Antibody Fv substitutions against a DHH superfamily phosphodiesterase

The target was oligoribonuclease NrnB/cAMP/cGMP phosphodiesterase from Cellvibrionaceae, possibly a single domain of it: MNQQMNVQVYGGSIARMEGQVFASLYVGQHVENEAEQNAKGIEIMKVSCDEKVYEDMNASKYPFDAVISVRLKKAGGGKMGQHCVGIQVARPARETSKAS

The starting Fv, with heavy chain (HC) and light chain (LC) each numbered sequentially, was: VH: EVQLQESGPSLVKPSQTLSLTCSVTGDSGIINFWSWIRKFPGNKLEYMGYINDDDDISYHPSLKSRISITRDTSKNQYYLQLNSVTTEDTATYYCARDLGKYWGQGTSVTVSS VL: DIVLTQSPATLSVTPGDSVSLSCRASQSVSNYLHWYQQKSHESPRLLIKYATQSLSGIPSRFSGSGSGTDFTLSINSVETEDFGMYFCQQINKAPATFGGGTKLEIK

Folding the sequences together gives this model.
Amino acid sequence: MNQQMNVQVYGGSIARMEGQVFASLYVGQHVENEAEQNAKGIEIMKVSCDEKVYEDMNASKYPFDAVISVRLKKAGGGKMGQHCVGIQVARPARETSKAS
Amino acid sequence: EVQLQESGPSLVKPSQTLSLTCSVTGDSGIINFWSWIRKFPGNKLEYMGYINDDDDISYHPSLKSRISITRDTSKNQYYLQLNSVTTEDTATYYCARDLGKYWGQGTSVTVSS
Amino acid sequence: DIVLTQSPATLSVTPGDSVSLSCRASQSVSNYLHWYQQKSHESPRLLIKYATQSLSGIPSRFSGSGSGTDFTLSINSVETEDFGMYFCQQINKAPATFGGGTKLEIK
């Protein structure tokens, strides 16, 4: 079952090695209740992703806002992590064509 | 800038375990992979394996029964263990980052009685 | 294992010459091939990734071409600091393998 997350995307990385593809996003979310969490600003995290998600990033500016779809996956050390399977980039507002 | 430094023994006896440490310093970048590569006498390079940020691991099949690559992110250190060494494991050992974009200086290891 | 055969084993040139170094794979590696330089008493340096892609900080006189099984590293107008060993590496299939190298030396 996938979860949706609102994030700022700061970038991504991709590596191809021995017939496998390893892609990741670098995303941020504003810290809620900064005093309670002993943190300020934006919490940054690396989220592994499908190659298609990396390739679907076509932004001219970083960071940008997006909604990502994540699922749970097994991570190292027997822990559970998140894996991004989809991304919907927030589109900048666009003017319709104008009569001159 | 990113710097890598290998450390460990320069002489190991046959049948013992070779243990090496790669210490990483400098600017952190977008870095997903840490690798170990060795260069035998005669300029033959062998890719031994890697570990990434998600603890995905790949080992060279000929080494799989006796190699271990691990990491300690709190110390920014990466480790190679190679069990049951023979004289054929004599080589210069390199750690590398980002699948070969950054290399350590290398450490020469001799396996001899 | 995929075998990478580099030729020639040694290439003697005068600074200013343009040269090409060959790497031939025993089976297709698509574009998953890297080129490295290793000078005496130094660590390898990545020159070209994925057969053709340049890297920041690498002189533009280095370029790569090819795909599949036949790959070439070209050096346009060799400079004195270019002498040393050159290795190709395939990363298409496990285990990743290196070629035997080409020594570029002053004539």

All structures and outcomes here are computed predictions, and none comes from an assay.

The first trial, HC p.Asn32Gln + HC p.Phe33Val, ranked lower than the starting design. Asn32 had only grazed target Tyr26 and Lys46, whereas Phe33 had packed against target Ala15 and Phe22. The variant could not be docked with confidence, so its new contacts were unknown.

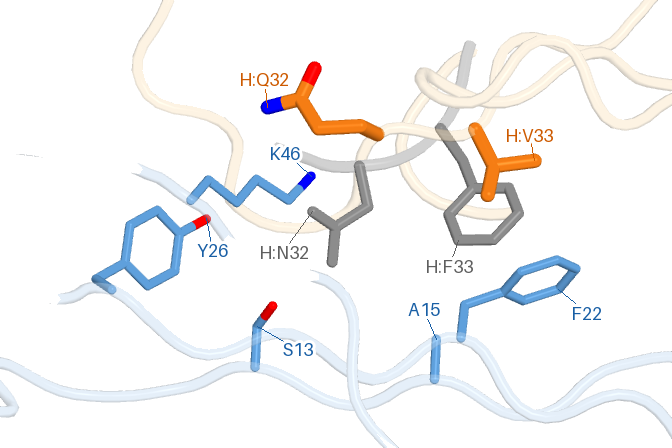
HC p.Asn32Gln + HC p.Phe33Val with target Ser13, Ala15, Phe22, Tyr26 and Lys46, showing old side chains in gray, new ones in orange and the target in blue. The close-ups each come from a single predicted structure, whose polar contacts are dashed; some don't hold up in repeat predictions, and the text doesn't count them.

HC p.Phe33Asp + LC p.Lys93Gly was predicted to be very harmful and gave no reliable pose. Lys93 had barely reached target Glu18 and Gly19. The likelier culprit was Asp33, which replaced a ring with a charge beside nonpolar target Ala15 and Phe22, although the pairing left this unproven.

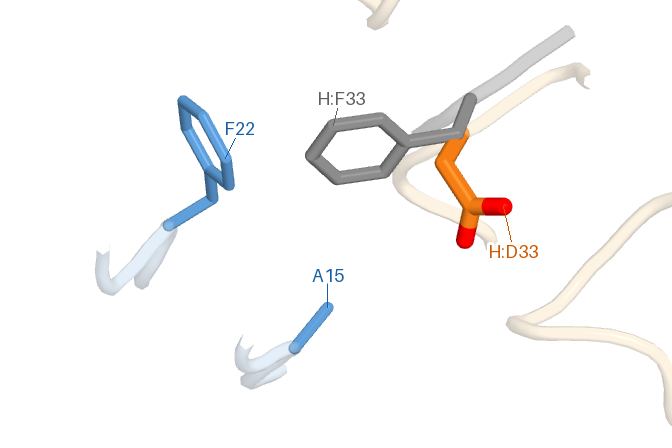
HC p.Phe33Asp with target Ala15 and Phe22.

HC p.Phe33Val alone was inferior by the score, again without a dependable pose. Valine is hydrophobic but short, and probably could not span target Ala15 and Phe22 as the ring had. Being nonpolar was evidently not enough here.

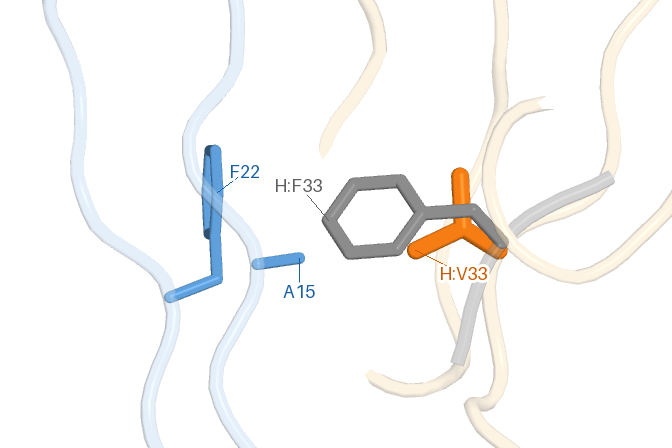
HC p.Phe33Val, overlaid on the earlier pose, with target Ala15 and Phe22.

HC p.Ser58Tyr + LC p.Tyr32Lys ranked far lower, and its placement was uncertain. Ser58 had hydrogen-bonded to target Glu18, and LC Tyr32 had packed against target Arg16. A bulky ring might have crowded the glutamate, or lysine might have repelled the arginine.

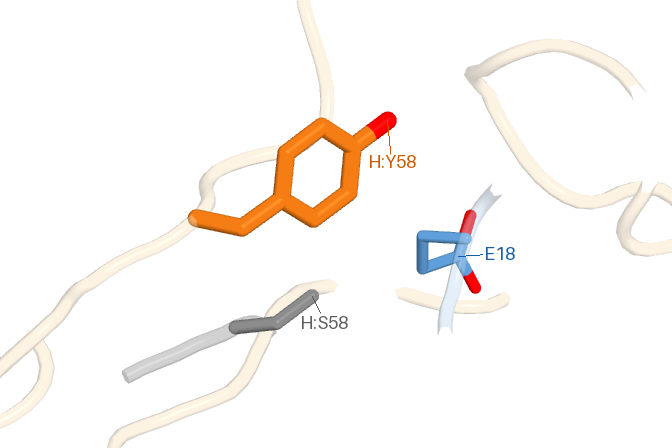
HC p.Ser58Tyr with target Glu18.

HC p.Leu99Thr was expected to help, and the variant became the working design. Leu99, in CDR-H3, had packed against target Ala15 and Met17, yet threonine made no steady contact. The gains lay in CDR-H1: Ile30 reached target Gly12, the Ile31 backbone hydrogen-bonded to target Lys46, and Asn32 packed on target Ala15. HC Asp56 lost contact with target Phe22. The smaller side chain perhaps let the neighbouring loop settle closer.

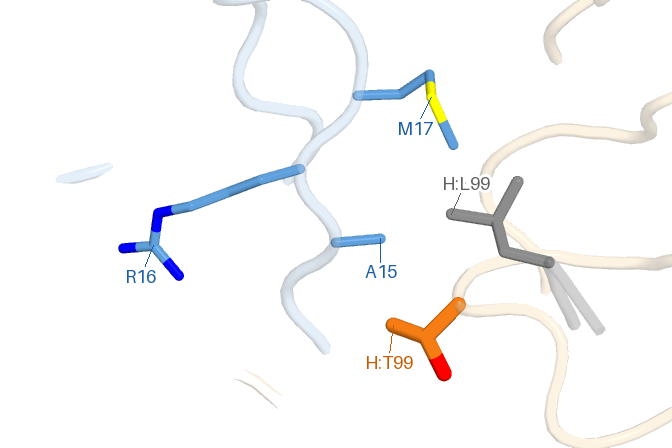
HC p.Leu99Thr with target Ala15, Arg16 and Met17.

HC p.Ile30Phe + LC p.Asn92Gly ranked about level with the working design. Phe30 kept isoleucine's packing on target Ser13 and Tyr26 but not Gly12. Gly92 retained the backbone hydrogen bond to target Gly19, which needed no side chain. Elsewhere, HC Ile31 gained a backbone bond to target Tyr26 and LC Ile91 lost one to target Gly19.

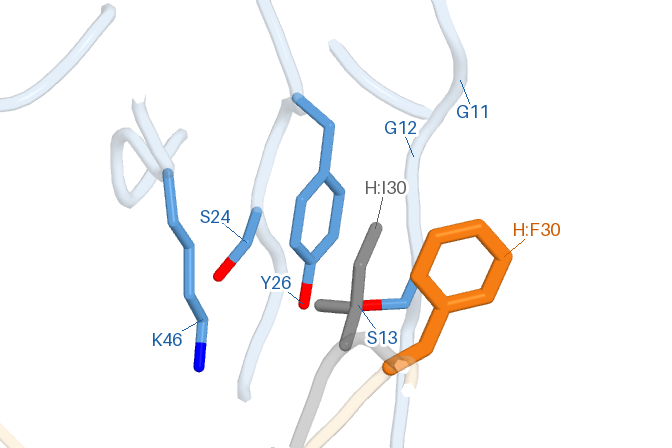
HC p.Ile30Phe with target Gly12, Ser13 and Tyr26.

HC p.Asn32Gln by itself was predicted to be harmless but no improvement. In the working design, Asn32 hydrogen-bonded to target Ser13 and Ser24 and packed on Ala15 and Phe22. The longer amide kept all of these and also reached the target's Ser13 backbone and Ala23. Extra contacts did not guarantee a higher rank.

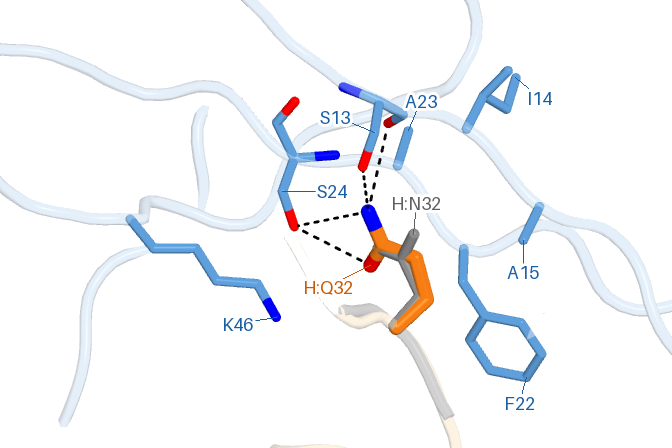
HC p.Asn32Gln with target Ser13, Ala15, Phe22, Ala23 and Ser24.

HC p.Asn32Asp + LC p.Ala94Gly left the ranking essentially unchanged. Asp32 exchanged asparagine's hydrogen bonds and packing for a salt bridge with target Lys46, while Gly94 gave up most of alanine's contact with target Glu18. Several other heavy-chain contacts shifted, and the gains and losses apparently balanced.

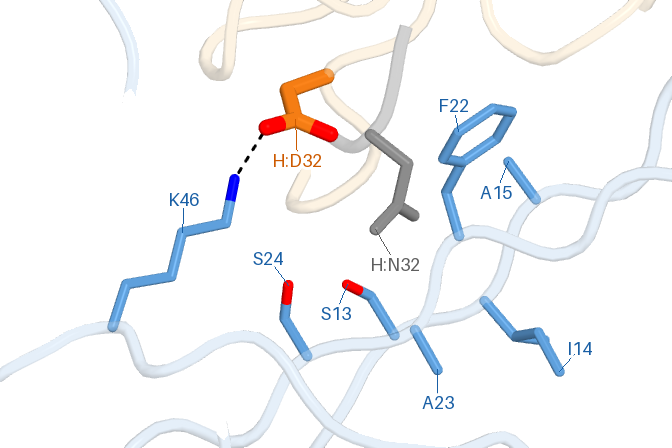
HC p.Asn32Asp with target Ser13, Ser24 and Lys46.

HC p.Ile30Val + HC p.Tyr50Asp was expected to be a much weaker binder, and no convincing complex emerged. Ile30 had lain against target Gly12, Ser13 and Tyr26, and Tyr50, in CDR-H2, against target Met17 and Phe22. Trading that ring for a charge on a hydrophobic surface seemed more damaging than trimming isoleucine.

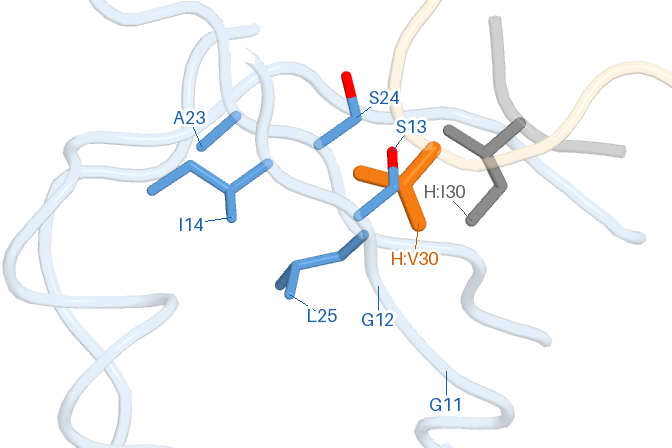
HC p.Ile30Val, overlaid on the earlier pose, with target Gly12, Ser13 and Ser24.

HC p.Phe33Asp + LC p.Ile91Leu was far inferior by the score and lacked a trustworthy pose. Phe33 had covered target Ala15, Met17 and Phe22. Ile91 had packed on target Arg16 and Met17, with backbone bonds to Glu18 and Gly19. Asp33 had now accompanied two large drops, which cast suspicion on it without clearing leucine.

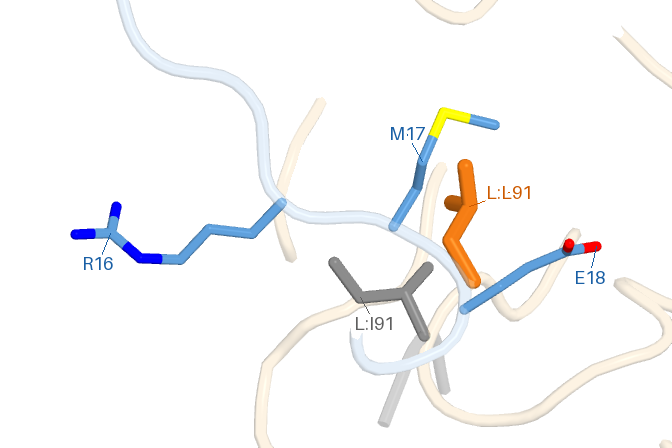
LC p.Ile91Leu with target Arg16, Met17 and Glu18.

HC p.Ile30Leu + HC p.Tyr50Ser ranked much lower, also with no credible pose. Leucine preserved the hydrophobic character of position 30, but serine, though uncharged, was too small to cover target Met17 and Phe22. Loss of the ring was the simplest explanation for both HC Tyr50 variants, although each also altered Ile30.

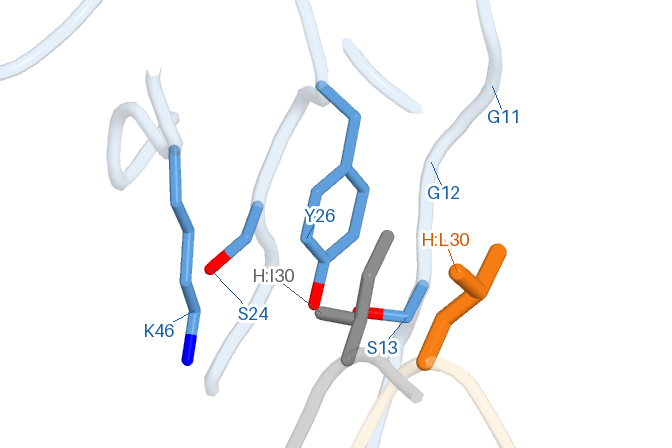
HC p.Ile30Leu with target Gly12, Ser13 and Tyr26.

HC p.Ser28Trp + HC p.Ser58Lys was expected to hurt. Neither residue at position 28 touched the target steadily. Despite its complementary charge, Lys58 only brushed target Glu18, to which serine had hydrogen-bonded. The three CDR-H1 contacts gained with Thr99 also disappeared, so either site could have been responsible.

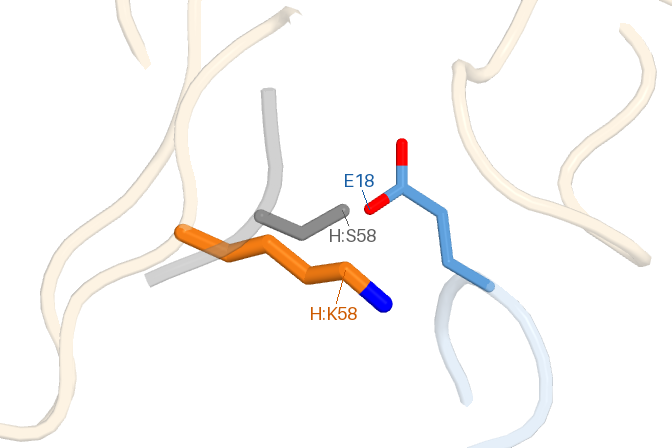
HC p.Ser58Lys with target Glu18.

HC p.Asp55Glu was predicted to be neutral. Glutamate still packed on target Gly76 but lost aspartate's hydrogen bond to the backbone of target Gly77, suggesting that this bond contributed little.

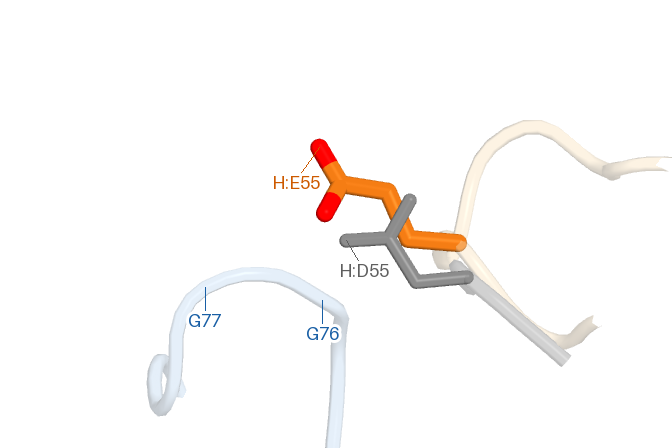
HC p.Asp55Glu with target Gly76 and Gly77.

HC p.Ile31Phe + LC p.Ile91Pro ranked lower. Phe31 kept the backbone bond to target Lys46. Pro91 held on to target Met17 and Glu18 but lost the packing on Arg16 and the backbone bond to Gly19. Proline restricts the backbone and lacks an amide hydrogen, so it may have suited this stretch of CDR-L3 poorly. HC Asn32 and Tyr47 also lost packing, which further blurred the cause.

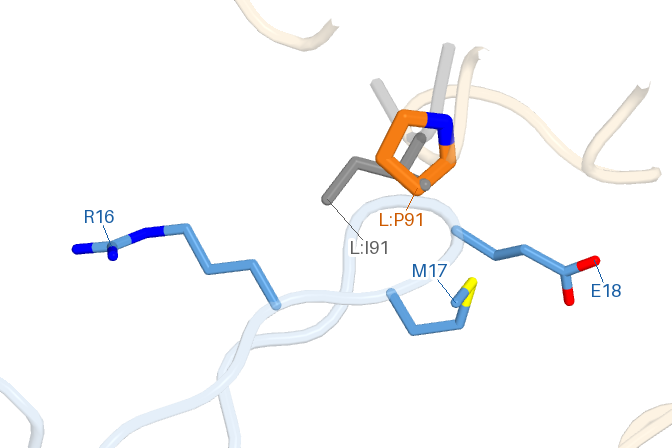
LC p.Ile91Pro with target Arg16, Met17 and Glu18.

HC p.Ile30Phe + HC p.Ile31Gly was superior by the score and was carried into the working design. Phe30 packed only on target Tyr26, dropping Gly12 and Ser13, while Gly31 preserved the backbone bond to target Lys46. HC Gly29 added another bond to that lysine and HC Phe33 reached target Arg16, although HC Asn32 and LC Ile91 each lost a contact. Glycine's flexibility may have helped the loop fit, but neither substitution was tested alone.

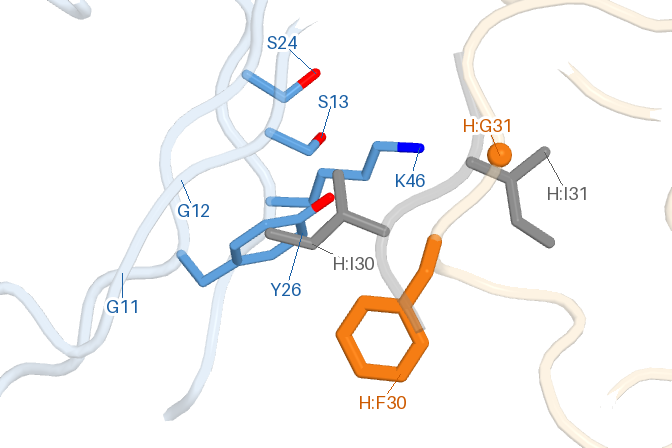
HC p.Ile30Phe + HC p.Ile31Gly with target Ser13, Tyr26 and Lys46.

HC p.Asp98Val + HC p.Thr99Leu was predicted to be very harmful, leaving the pose unresolved. Asp98 had packed on target Ala15, and Thr99 had only skimmed Ala15 and Arg16. Restoring leucine reversed an earlier gain, but the starting design had docked with it, so losing aspartate probably mattered too.

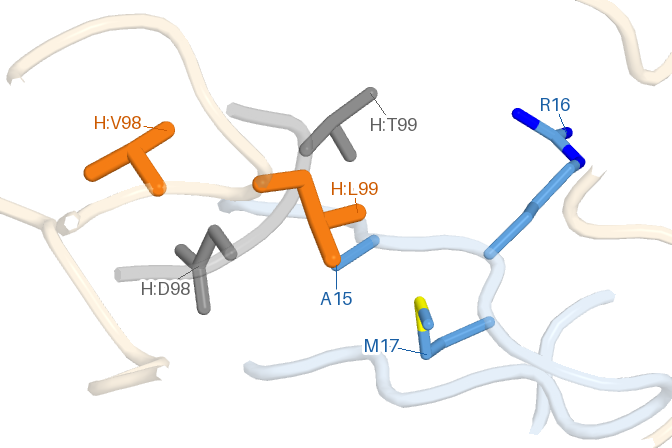
HC p.Asp98Val + HC p.Thr99Leu with target Ala15, Arg16 and Met17.

HC p.Asn32Gln + LC p.Asn92His was expected to be a stronger binder and became the working design. Gln32 kept asparagine's contacts with target Ser13, Ser24 and Phe22, adding a bond to the Ser13 backbone and packing on Ala15 and Ala23. His92 maintained the backbone bond to target Gly19. HC Phe30 gained packing on target Ser13, while HC Asp53 lost a backbone bond to target Gly76. Glutamine alone had been neutral earlier, so the benefit could have depended on the altered CDR-H1, on histidine, or on both.

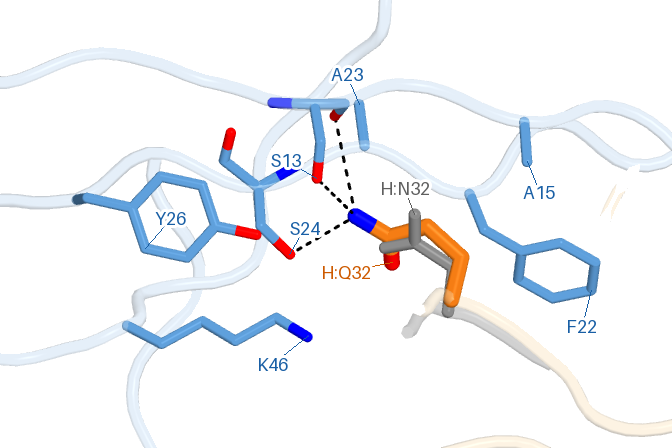
HC p.Asn32Gln with target Ser13, Ala15, Phe22, Ala23 and Ser24.

That design, carrying HC p.Ile30Phe + HC p.Ile31Gly + HC p.Asn32Gln + HC p.Leu99Thr + LC p.Asn92His, was the best overall. It ranked far higher than the start, with a moderately confident predicted interface: VH: EVQLQESGPSLVKPSQTLSLTCSVTGDSGFGQFWSWIRKFPGNKLEYMGYINDDDDISYHPSLKSRISITRDTSKNQYYLQLNSVTTEDTATYYCARDTGKYWGQGTSVTVSS VL: DIVLTQSPATLSVTPGDSVSLSCRASQSVSNYLHWYQQKSHESPRLLIKYATQSLSGIPSRFSGSGSGTDFTLSINSVETEDFGMYFCQQIHKAPATFGGGTKLEIK

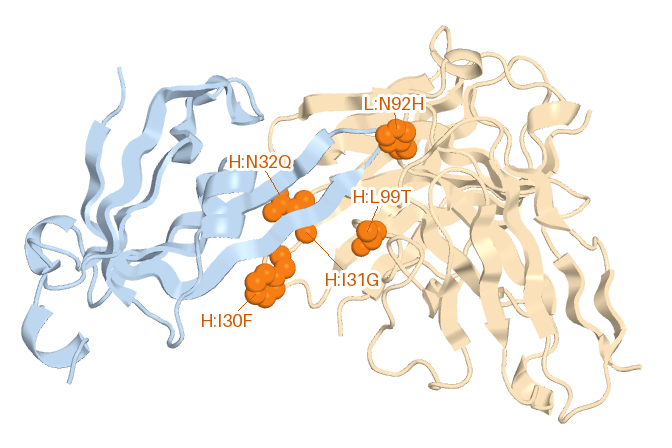
The whole final complex, with the target pale blue, the binder pale orange and side chains that differ from the start as orange spheres.

The predictions favored aromatic rings at HC 33 and HC 50 over the target's strand residues Ala15, Met17 and Phe22, with small threonine at HC 99 and aspartate retained at HC 98. In CDR-H1 they favored Phe30 against target Tyr26, Gly31 with its backbone bonded to target Lys46, and Gln32 hydrogen-bonding to target Ser13 and Ser24, though only in combination. The target's Glu18–Gly19 loop was held by HC Ser58 and the backbone of LC 91, 92 and 96, with isoleucine preferred at LC 91. HC Asp53 and Asp54 formed salt bridges with target Lys46 and Lys73, but were never varied. The changes to avoid, mostly inferred from paired substitutions, were small or charged replacements for the two central rings, long or bulky side chains at HC 58, proline at LC 91, and a hydrophobic pair at HC 98 and 99.